Interviewer: This site on a DUF3347 domain-containing protein from Solitalea combines a greasy helix with loops that mix methionines, polar groups and an aspartate. How can a 68-residue helical minibinder satisfy both surfaces?

Target: MKIKFYIATALVAGVLAACNGQSKKAEAHDHSSHEGHDHEAEAAQTSTANPVLNNEALNNVYAHYIHLKNNLVASNEAEAKTAAQAVKTALDALKDPEATKAAETSASAADLKTLRASFDALTKQVERLIKKTGVKSGEIYVEFCPMANNDKGGYWLSNNKEIQNPYYGDQMMKCGSVKETLKQ

Starting binder: QDALRELLRYMRWFRAYMRYKAREALRKIRRSGSREAARRIIRELMRAFRRHMRKLRRKFRRALRRAQ

This is the structural model for those sequences.
Amino acid sequence: MKIKFYIATALVAGVLAACNGQSKKAEAHDHSSHEGHDHEAEAAQTSTANPVLNNEALNNVYAHYIHLKNNLVASNEAEAKTAAQAVKTALDALKDPEATKAAETSASAADLKTLRASFDALTKQVERLIKKTGVKSGEIYVEFCPMANNDKGGYWLSNNKEIQNPYYGDQMMKCGSVKETLKQ
Amino acid sequence: QDALRELLRYMRWFRAYMRYKAREALRKIRRSGSREAARRIIRELMRAFRRHMRKLRRKFRRALRRAQ
Repeated sequence: MKIKFYIATALVAGVLAACNGQSKKAEAHDHSSHEGHDHEAEAAQTSTANPVLNNEALNNVYAHYIHLKNNLVASNEAEAKTAAQAVKTALDALKDPEATKAAETSASAADLKTLRASFDALTKQVERLIKKTGVKSGEIYVEFCPMANNDKGGYWLSNNKEIQNPYYGDQMMKCGSVKETLKQ
Repeated sequence: QDALRELLRYMRWFRAYMRYKAREALRKIRRSGSREAARRIIRELMRAFRRHMRKLRRKFRRALRRAQ
């Protein structure tokens, strides 16, 4: 029982202390990164061929979806909004009401925050369609951050295993893990 | 071994997440100008903390079982 009270007290004090002295820690900064040698840090080896799905309209949807995801990672609001509209247009060809509804929510988002809030639902619809259709070649990674969406969690699809978080961008770029691999 | 790596990774995410949530809470409290709103914001922060502490305890127990 004491642990619960100490943890609550430490949270409040730790929050204030973290705000004051966080950036002064010797090395949280990555100037002298020892992780530069780690394979998990190698984003550059992710230049792989796009996966191919068993439906041509869905290949188009997925290409626009990945463009959207990448611009959320980069916190590029203007390009992310344009990409969300392209996802909706591509999804219209599939005539799937639930996917269209999720895509419309993303396409009508006024800002980056609202667009990110819509993204998990869109991801689930795109993932559902991919699982229904099947992967013809290549691999798609289903990735997850448990702290996205105010701690409700958030999924995304990626062409590579490297974790680049679209819900937080730079704020928590490495929050995530591969939960599933979609392949033939 | 995998359970320990998972625990340590989750602890790093938790630290970053709580720092982010605390900064967000401070901004909201400054904008609100209301003691009632400030209390609500702090309660939400504390709920997030408790949720993650429960998850940390589960991950810690799993790591201990694997060390046996």

Designer: It has to cover nonpolar surface without stranding polar groups. The structures and binding effects we discuss are all computed, not measured. Initially, the binder's first helix lays Tyr10, Trp13, Ala16, Tyr17 and Tyr20 against the target's loops. From its second helix, Arg51 and His52 meet target Asp151.

Interviewer: What does Y10F+A22T+F49Y do to the binder?

Designer: It is predicted to weaken binding. Originally Tyr10 rests on target Met147, while Ala22 and Phe49 graze the target helix. The variant has no reliable pose, so the cause is unclear.

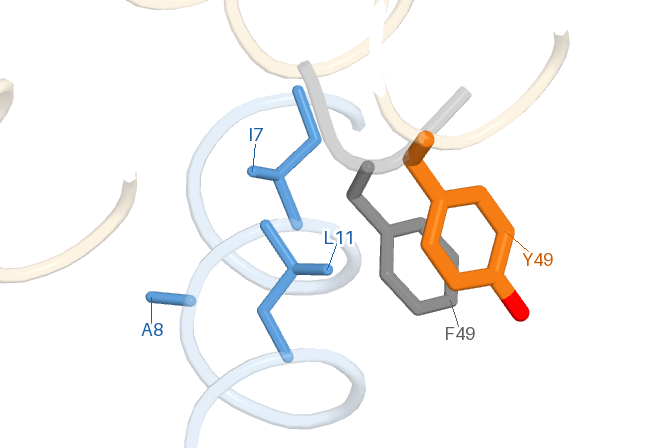
F49Y near target Ile7, Ala8 and Leu11, with the old side chain gray, the new one orange and target residues blue. In every panel, a dashed line is a polar contact in that particular model; the description keeps to bonds found in a majority of the models.

Interviewer: And W13S+K21Y+F49I?

Designer: Binding is predicted to weaken sharply, again with an uncertain pose. Trp13 normally covers target Pro146, Met147, Cys175 and Gly176 and hydrogen-bonds to the Lys174 backbone. Serine is probably too small for that, though the other edits may contribute.

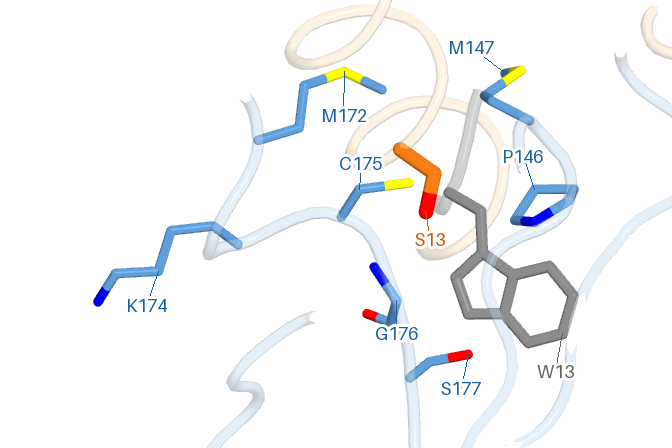
W13S beside target Pro146, Met147 and Lys174 through Gly176.

Interviewer: What about L7F+A16E+Y20L?

Designer: This is predicted to improve binding and becomes the working design. Glu16 keeps alanine's contact with target Met172, Leu20 keeps tyrosine's with target Tyr168 and Gln171, and Phe7 makes no steady contact. The binder shifts, bringing Ala22 onto target Leu16 and Leu45 onto target Val12. That added nonpolar packing may explain the gain.

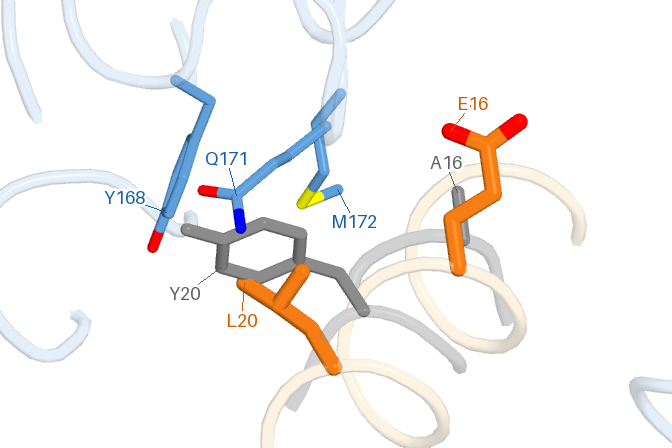
Y20L+A16E with target Tyr168, Gln171 and Met172.

Interviewer: How does W13S+R51N+K55Y compare with that?

Designer: It is predicted to impair binding severely. No dependable pose emerges, but the variant gives up both the tryptophan ring and Arg51's salt bridge to target Asp151, either of which could matter.

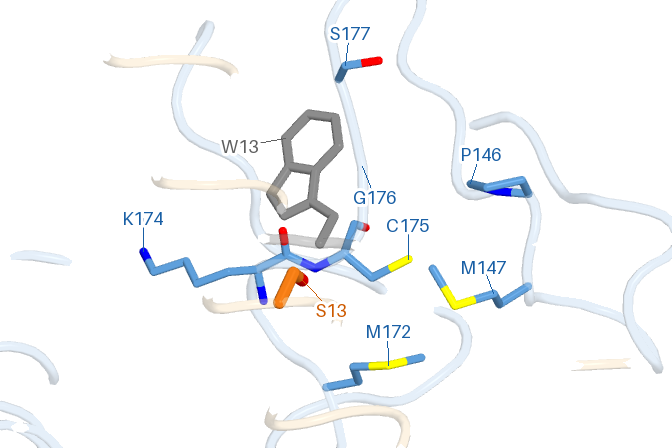
W13S with target Met147, Met172 and Cys175.

Interviewer: R15M+A48D+F49M?

Designer: The prediction is weaker binding. Arg15 and Phe49 lie against target Cys19 and Val15, respectively, and neither methionine holds a contact. Tyr17 also loses its hydrogen bond to target Asp151, perhaps because the new Asp48 puts a like charge nearby.

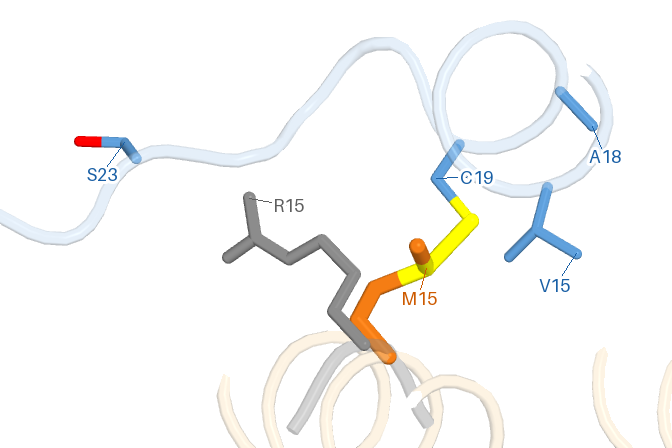
R15M near target Val15, Ala18 and Cys19.

Interviewer: What happens with R15Y+L20H+R51S?

Designer: Binding is predicted to weaken greatly. His20 hydrogen-bonds to target Gln171, but Ser51 cannot replace the salt bridge, Tyr15 leaves target Cys19, and other packing along the target helix disappears. The new bond apparently cannot compensate.

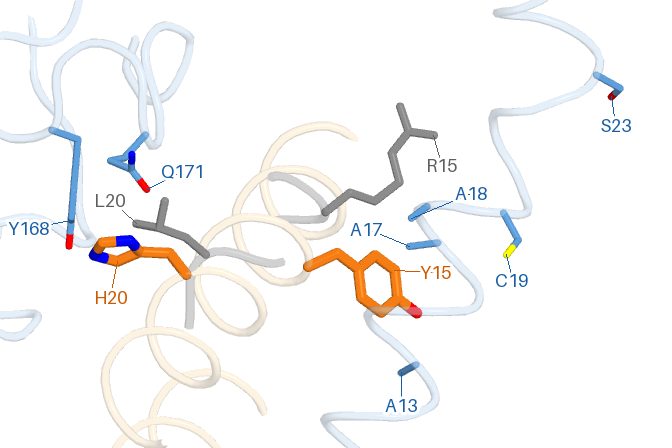
R15Y+L20H with target Ala18, Cys19, Tyr168 and Gln171.

Interviewer: And M11G+F49Y?

Designer: The pair is predicted to strengthen binding, so both edits carry forward. The pose moves, but the contacts don't explain the gain: binder position 11 has no steady partner before or after, and Tyr49 loses phenylalanine's contact with target Val15.

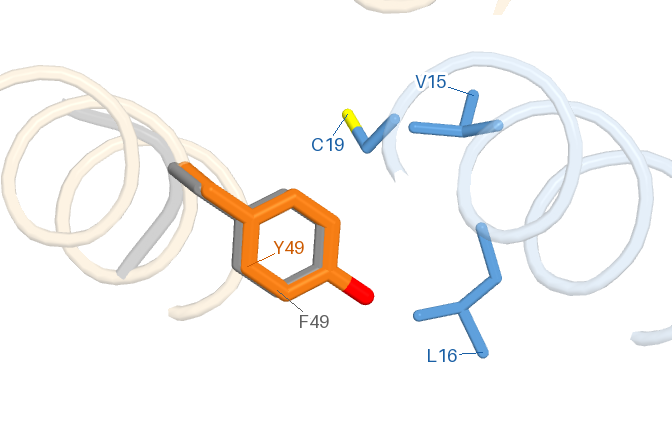
F49Y near target Val15, Leu16 and Cys19, with the old binder overlaid on the new pose.

Interviewer: Where does Y10F+R19E+A22T lead?

Designer: To much weaker predicted binding. Phe10 keeps target Met147 and adds Pro146, while Glu19 and Thr22 only brush the target helix. The cause isn't evident, although threonine's branched side chain generally suits helices less than alanine does.

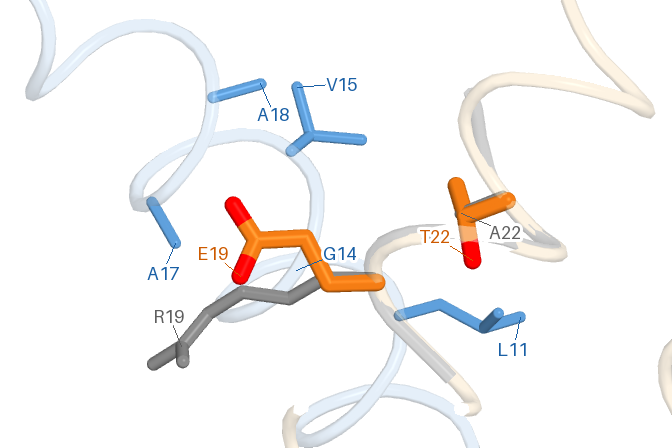
R19E+A22T near target Leu11, Gly14, Val15 and Ala18, with the old binder superimposed on the new pose.

Interviewer: What about R15Q+R19E?

Designer: Predicted binding is essentially unchanged, and the working design stays. The arginines only skim the target helix. After a shift, Gln15 meets target Ile7 and Glu19 brushes target Leu11, but Leu20 loses target Met172, so gains and losses may cancel.

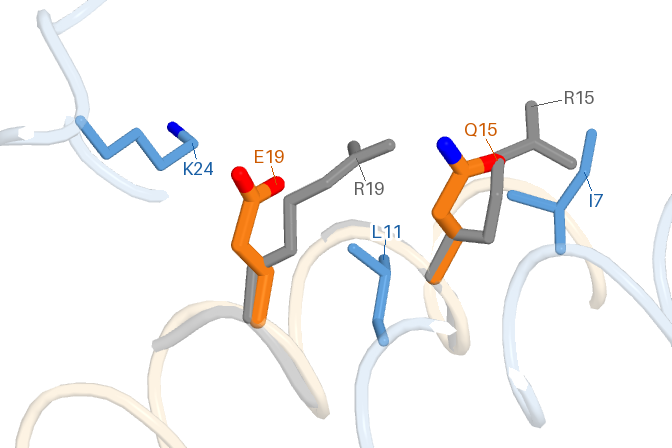
R19E+R15Q near target Ile7 and Leu11, with the old binder overlaid on the new pose.

Interviewer: And R15Q+R19E+H52N?

Designer: That is predicted to improve binding and becomes the working design. Only H52N separates it from the previous variant, so asparagine makes the difference in this background. Asn52 keeps histidine's hydrogen bond to target Asp151 but leaves Met147. Its smaller size may let the binder settle: Tyr17 gains a bond to the Asp151 backbone, and Tyr10 reaches target Pro146. Gln15 and Glu19 now rest on target Lys4 and Leu11.

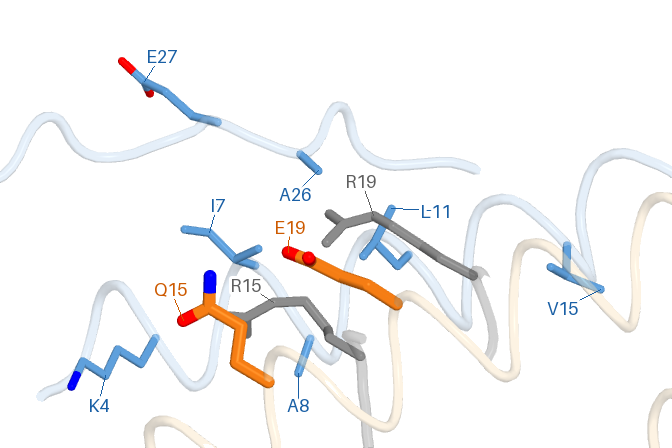
R19E+R15Q with target Lys4, Ile7 and Leu11.

Interviewer: How does L20V+A22L fare?

Designer: It is predicted to impair binding heavily, and its pose is uncertain. Valine may fall short of target Tyr168 and Gln171, which Leu20 covers, while leucine may crowd target Leu11 and Val15, which Ala22 just clears.

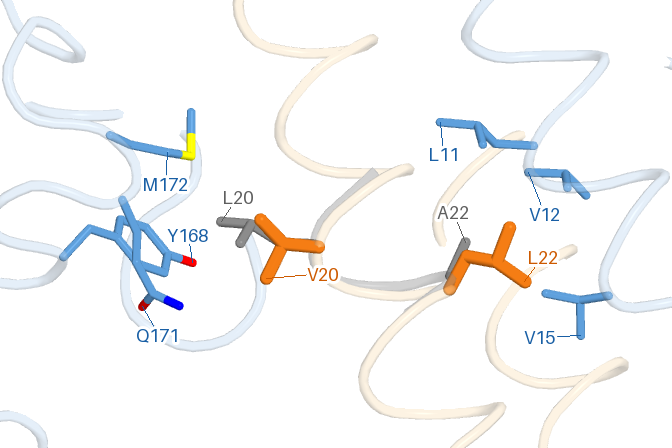
L20V+A22L placed on the earlier pose, near target Leu11, Val15, Tyr168 and Gln171.

Interviewer: R5E+W13F+I42L?

Designer: Binding is predicted to stay about level, so nothing is adopted. Phe13 covers the same patch as tryptophan without the backbone hydrogen bond, suggesting that ring packing matters more. Leu42 loses isoleucine's contacts with target Leu16 and Cys19, while Arg9 gains target Ser177.

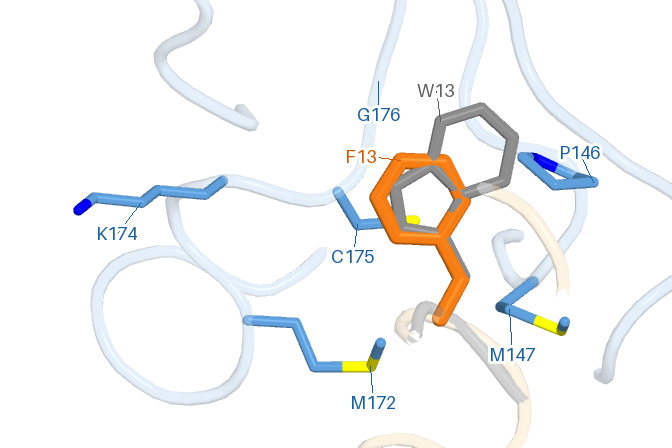
W13F with target Pro146, Met147, Cys175 and Gly176, the old binder overlaid on the new pose.

Interviewer: What of Y10F+A22T+L26R?

Designer: These edits are predicted to weaken binding. Phe10 preserves tyrosine's packing, Thr22 drifts off the target helix, and Arg26 grazes target Gln22 and Ser23 instead of Ala18. Y10F and A22T always appear together, so their effects cannot be separated.

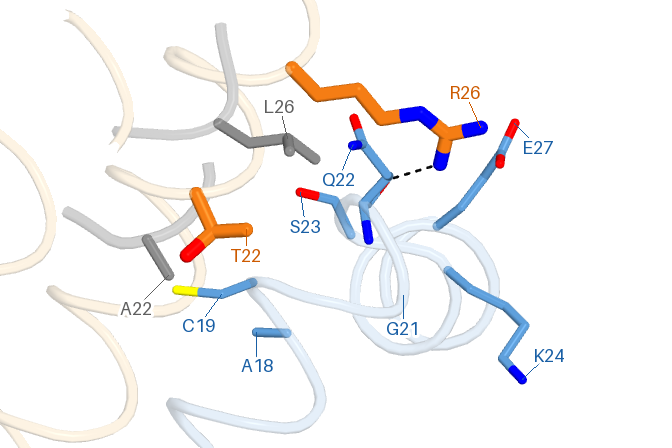
L26R+A22T near target Ala18, Gln22 and Ser23.

Interviewer: And E16G+I29A+R51Q?

Designer: Predicted binding weakens dramatically. Gly16 hardly reaches target Met172, Ala29 loses a faint helix contact, and neutral Gln51 cannot form the salt bridge. Lys55 pairs with target Asp151 instead, but Tyr17's bonds to that residue and Lys21's to target Asn150 vanish. The polar network seems to unravel together.

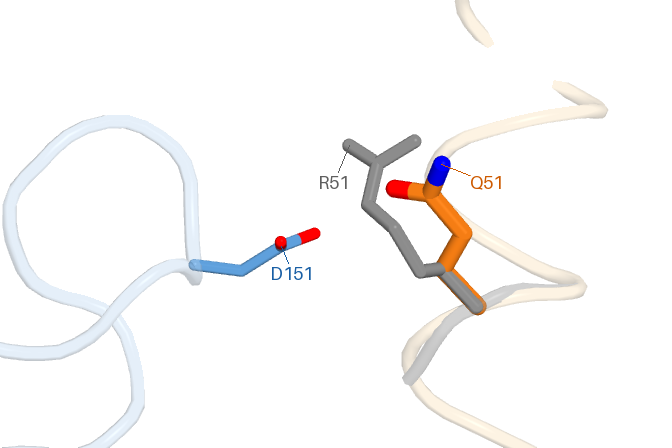
R51Q beside target Asp151, with the old binder superimposed on the new pose.

Interviewer: What does R5D+W13T+I42L do?

Designer: It is predicted to impair binding. Thr13 retains target Met147 and Cys175 but loses Pro146, Gly176 and the backbone bond. The similar Phe13 variant holds level, and binder position 5 has no steady contact in either, so the missing ring is the likely cause.

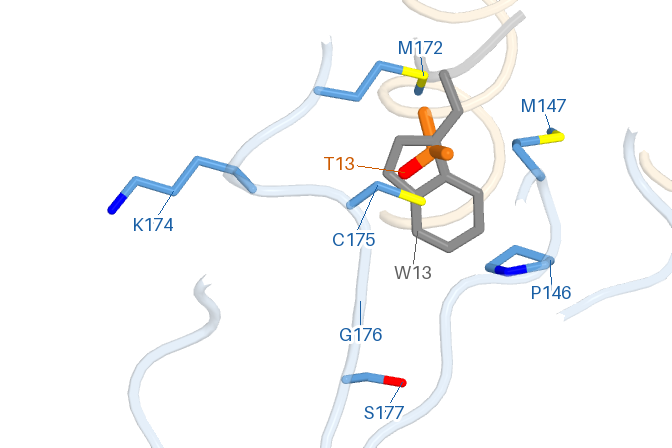
W13T with target Pro146, Met147, Cys175 and Gly176.

Interviewer: Q1S+Y17F+A48N?

Designer: Predicted binding hardly moves, and the working design stands. Ser1 and Asn48 have little contact. Phe17 loses tyrosine's hydrogen bonds but keeps its packing and adds target Asn150. Lys55 gains a salt bridge to target Asp151, which may compensate.

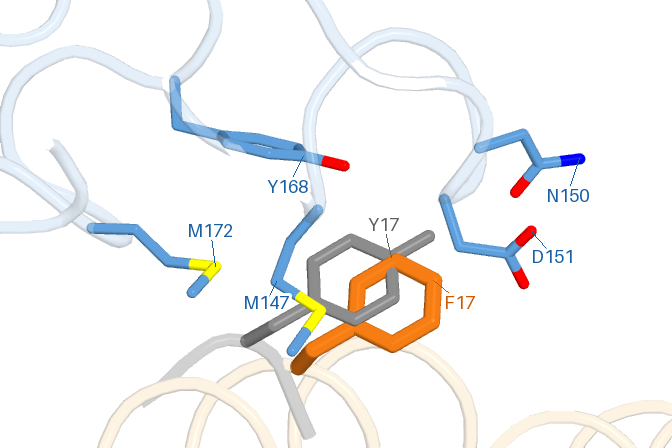
Y17F among target Met147, Asn150, Asp151, Tyr168 and Met172.

Interviewer: How about R5M+Y10R+K55E?

Designer: Binding is predicted to weaken substantially. Met5 has no steady partner, and Arg10 keeps target Pro146 but loses Met147. Glu55 reverses a charge that sits near target Asp151. Both lost ring packing and repulsion are plausible causes.

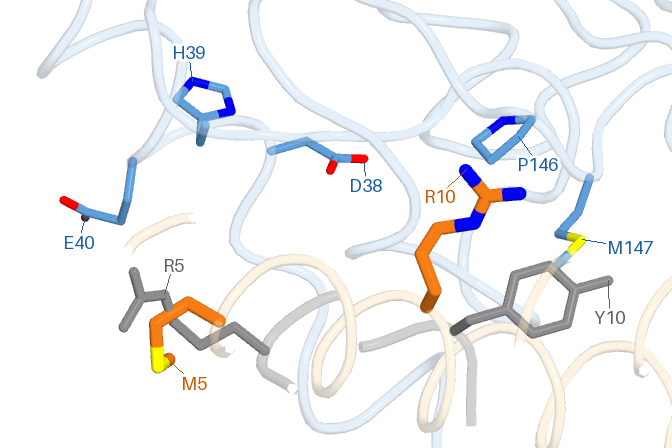
Y10R+R5M with target Asp38 through Glu40, Pro146 and Met147.

Interviewer: And K21F+L45Y+L56F?

Designer: This is predicted to impair binding greatly. Phe21 cannot hydrogen-bond to target Asn150, Tyr45 only grazes target Val15 where leucine fits against it, and Phe56 moves from target Phe5 to Ile7. Tyr17 and Arg51 lose their bonds to target Asp151, suggesting that the bulkier rings displace the binder.

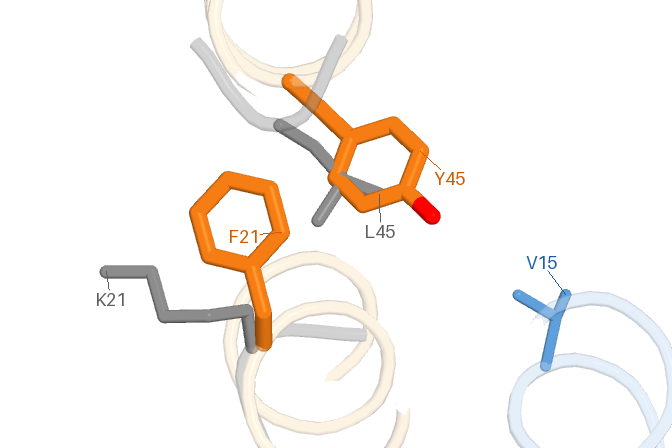
L45Y+K21F with target Val15, the old binder overlaid on the new pose.

Interviewer: Which design comes out best overall?

Designer: The one combining L7F+M11G+R15Q+A16E+R19E+Y20L+F49Y+H52N. It is predicted to bind far more strongly than the starting binder, with a confidently modelled interface.

Final binder: QDALREFLRYGRWFQEYMELKAREALRKIRRSGSREAARRIIRELMRAYRRNMRKLRRKFRRALRRAQ

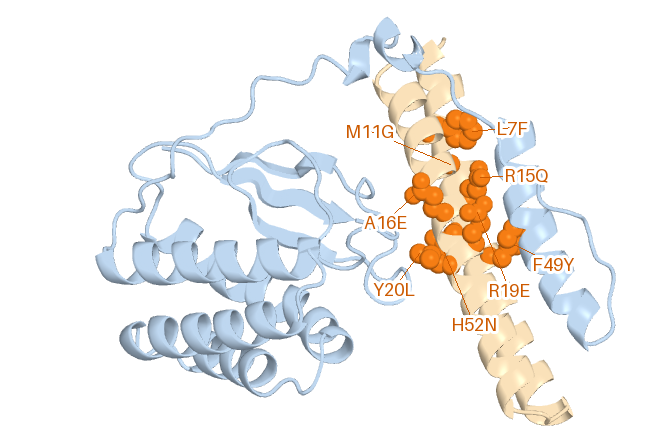
The final complex, with the target pale blue, the binder pale orange and side chains that differ from the start as orange spheres.

Interviewer: So what does this target want from a binder?

Designer: The predictions favor aromatic rings at binder positions 10, 13 and 17, around target Met147, with phenylalanine apparently tolerated at 13 and 17. Beside them, Glu16 rests on target Met172 and Leu20 on target Tyr168 and Gln171. They also favor a polar network: Arg51 and a compact Asn52 on target Asp151, and Lys21 on target Asn150.

Along the target helix, the favored design uses nonpolar Phe7, Leu8, Ile42, Leu45, Met46 and Leu56, with Tyr49 hydrogen-bonding to target Thr9. Since most edits come in groups, the warnings are inferences: avoid small polar residues at binder position 13, losing the positive charge at 51, acidic residues near target Asp151, and extra bulk at binder positions 21, 22 and 45.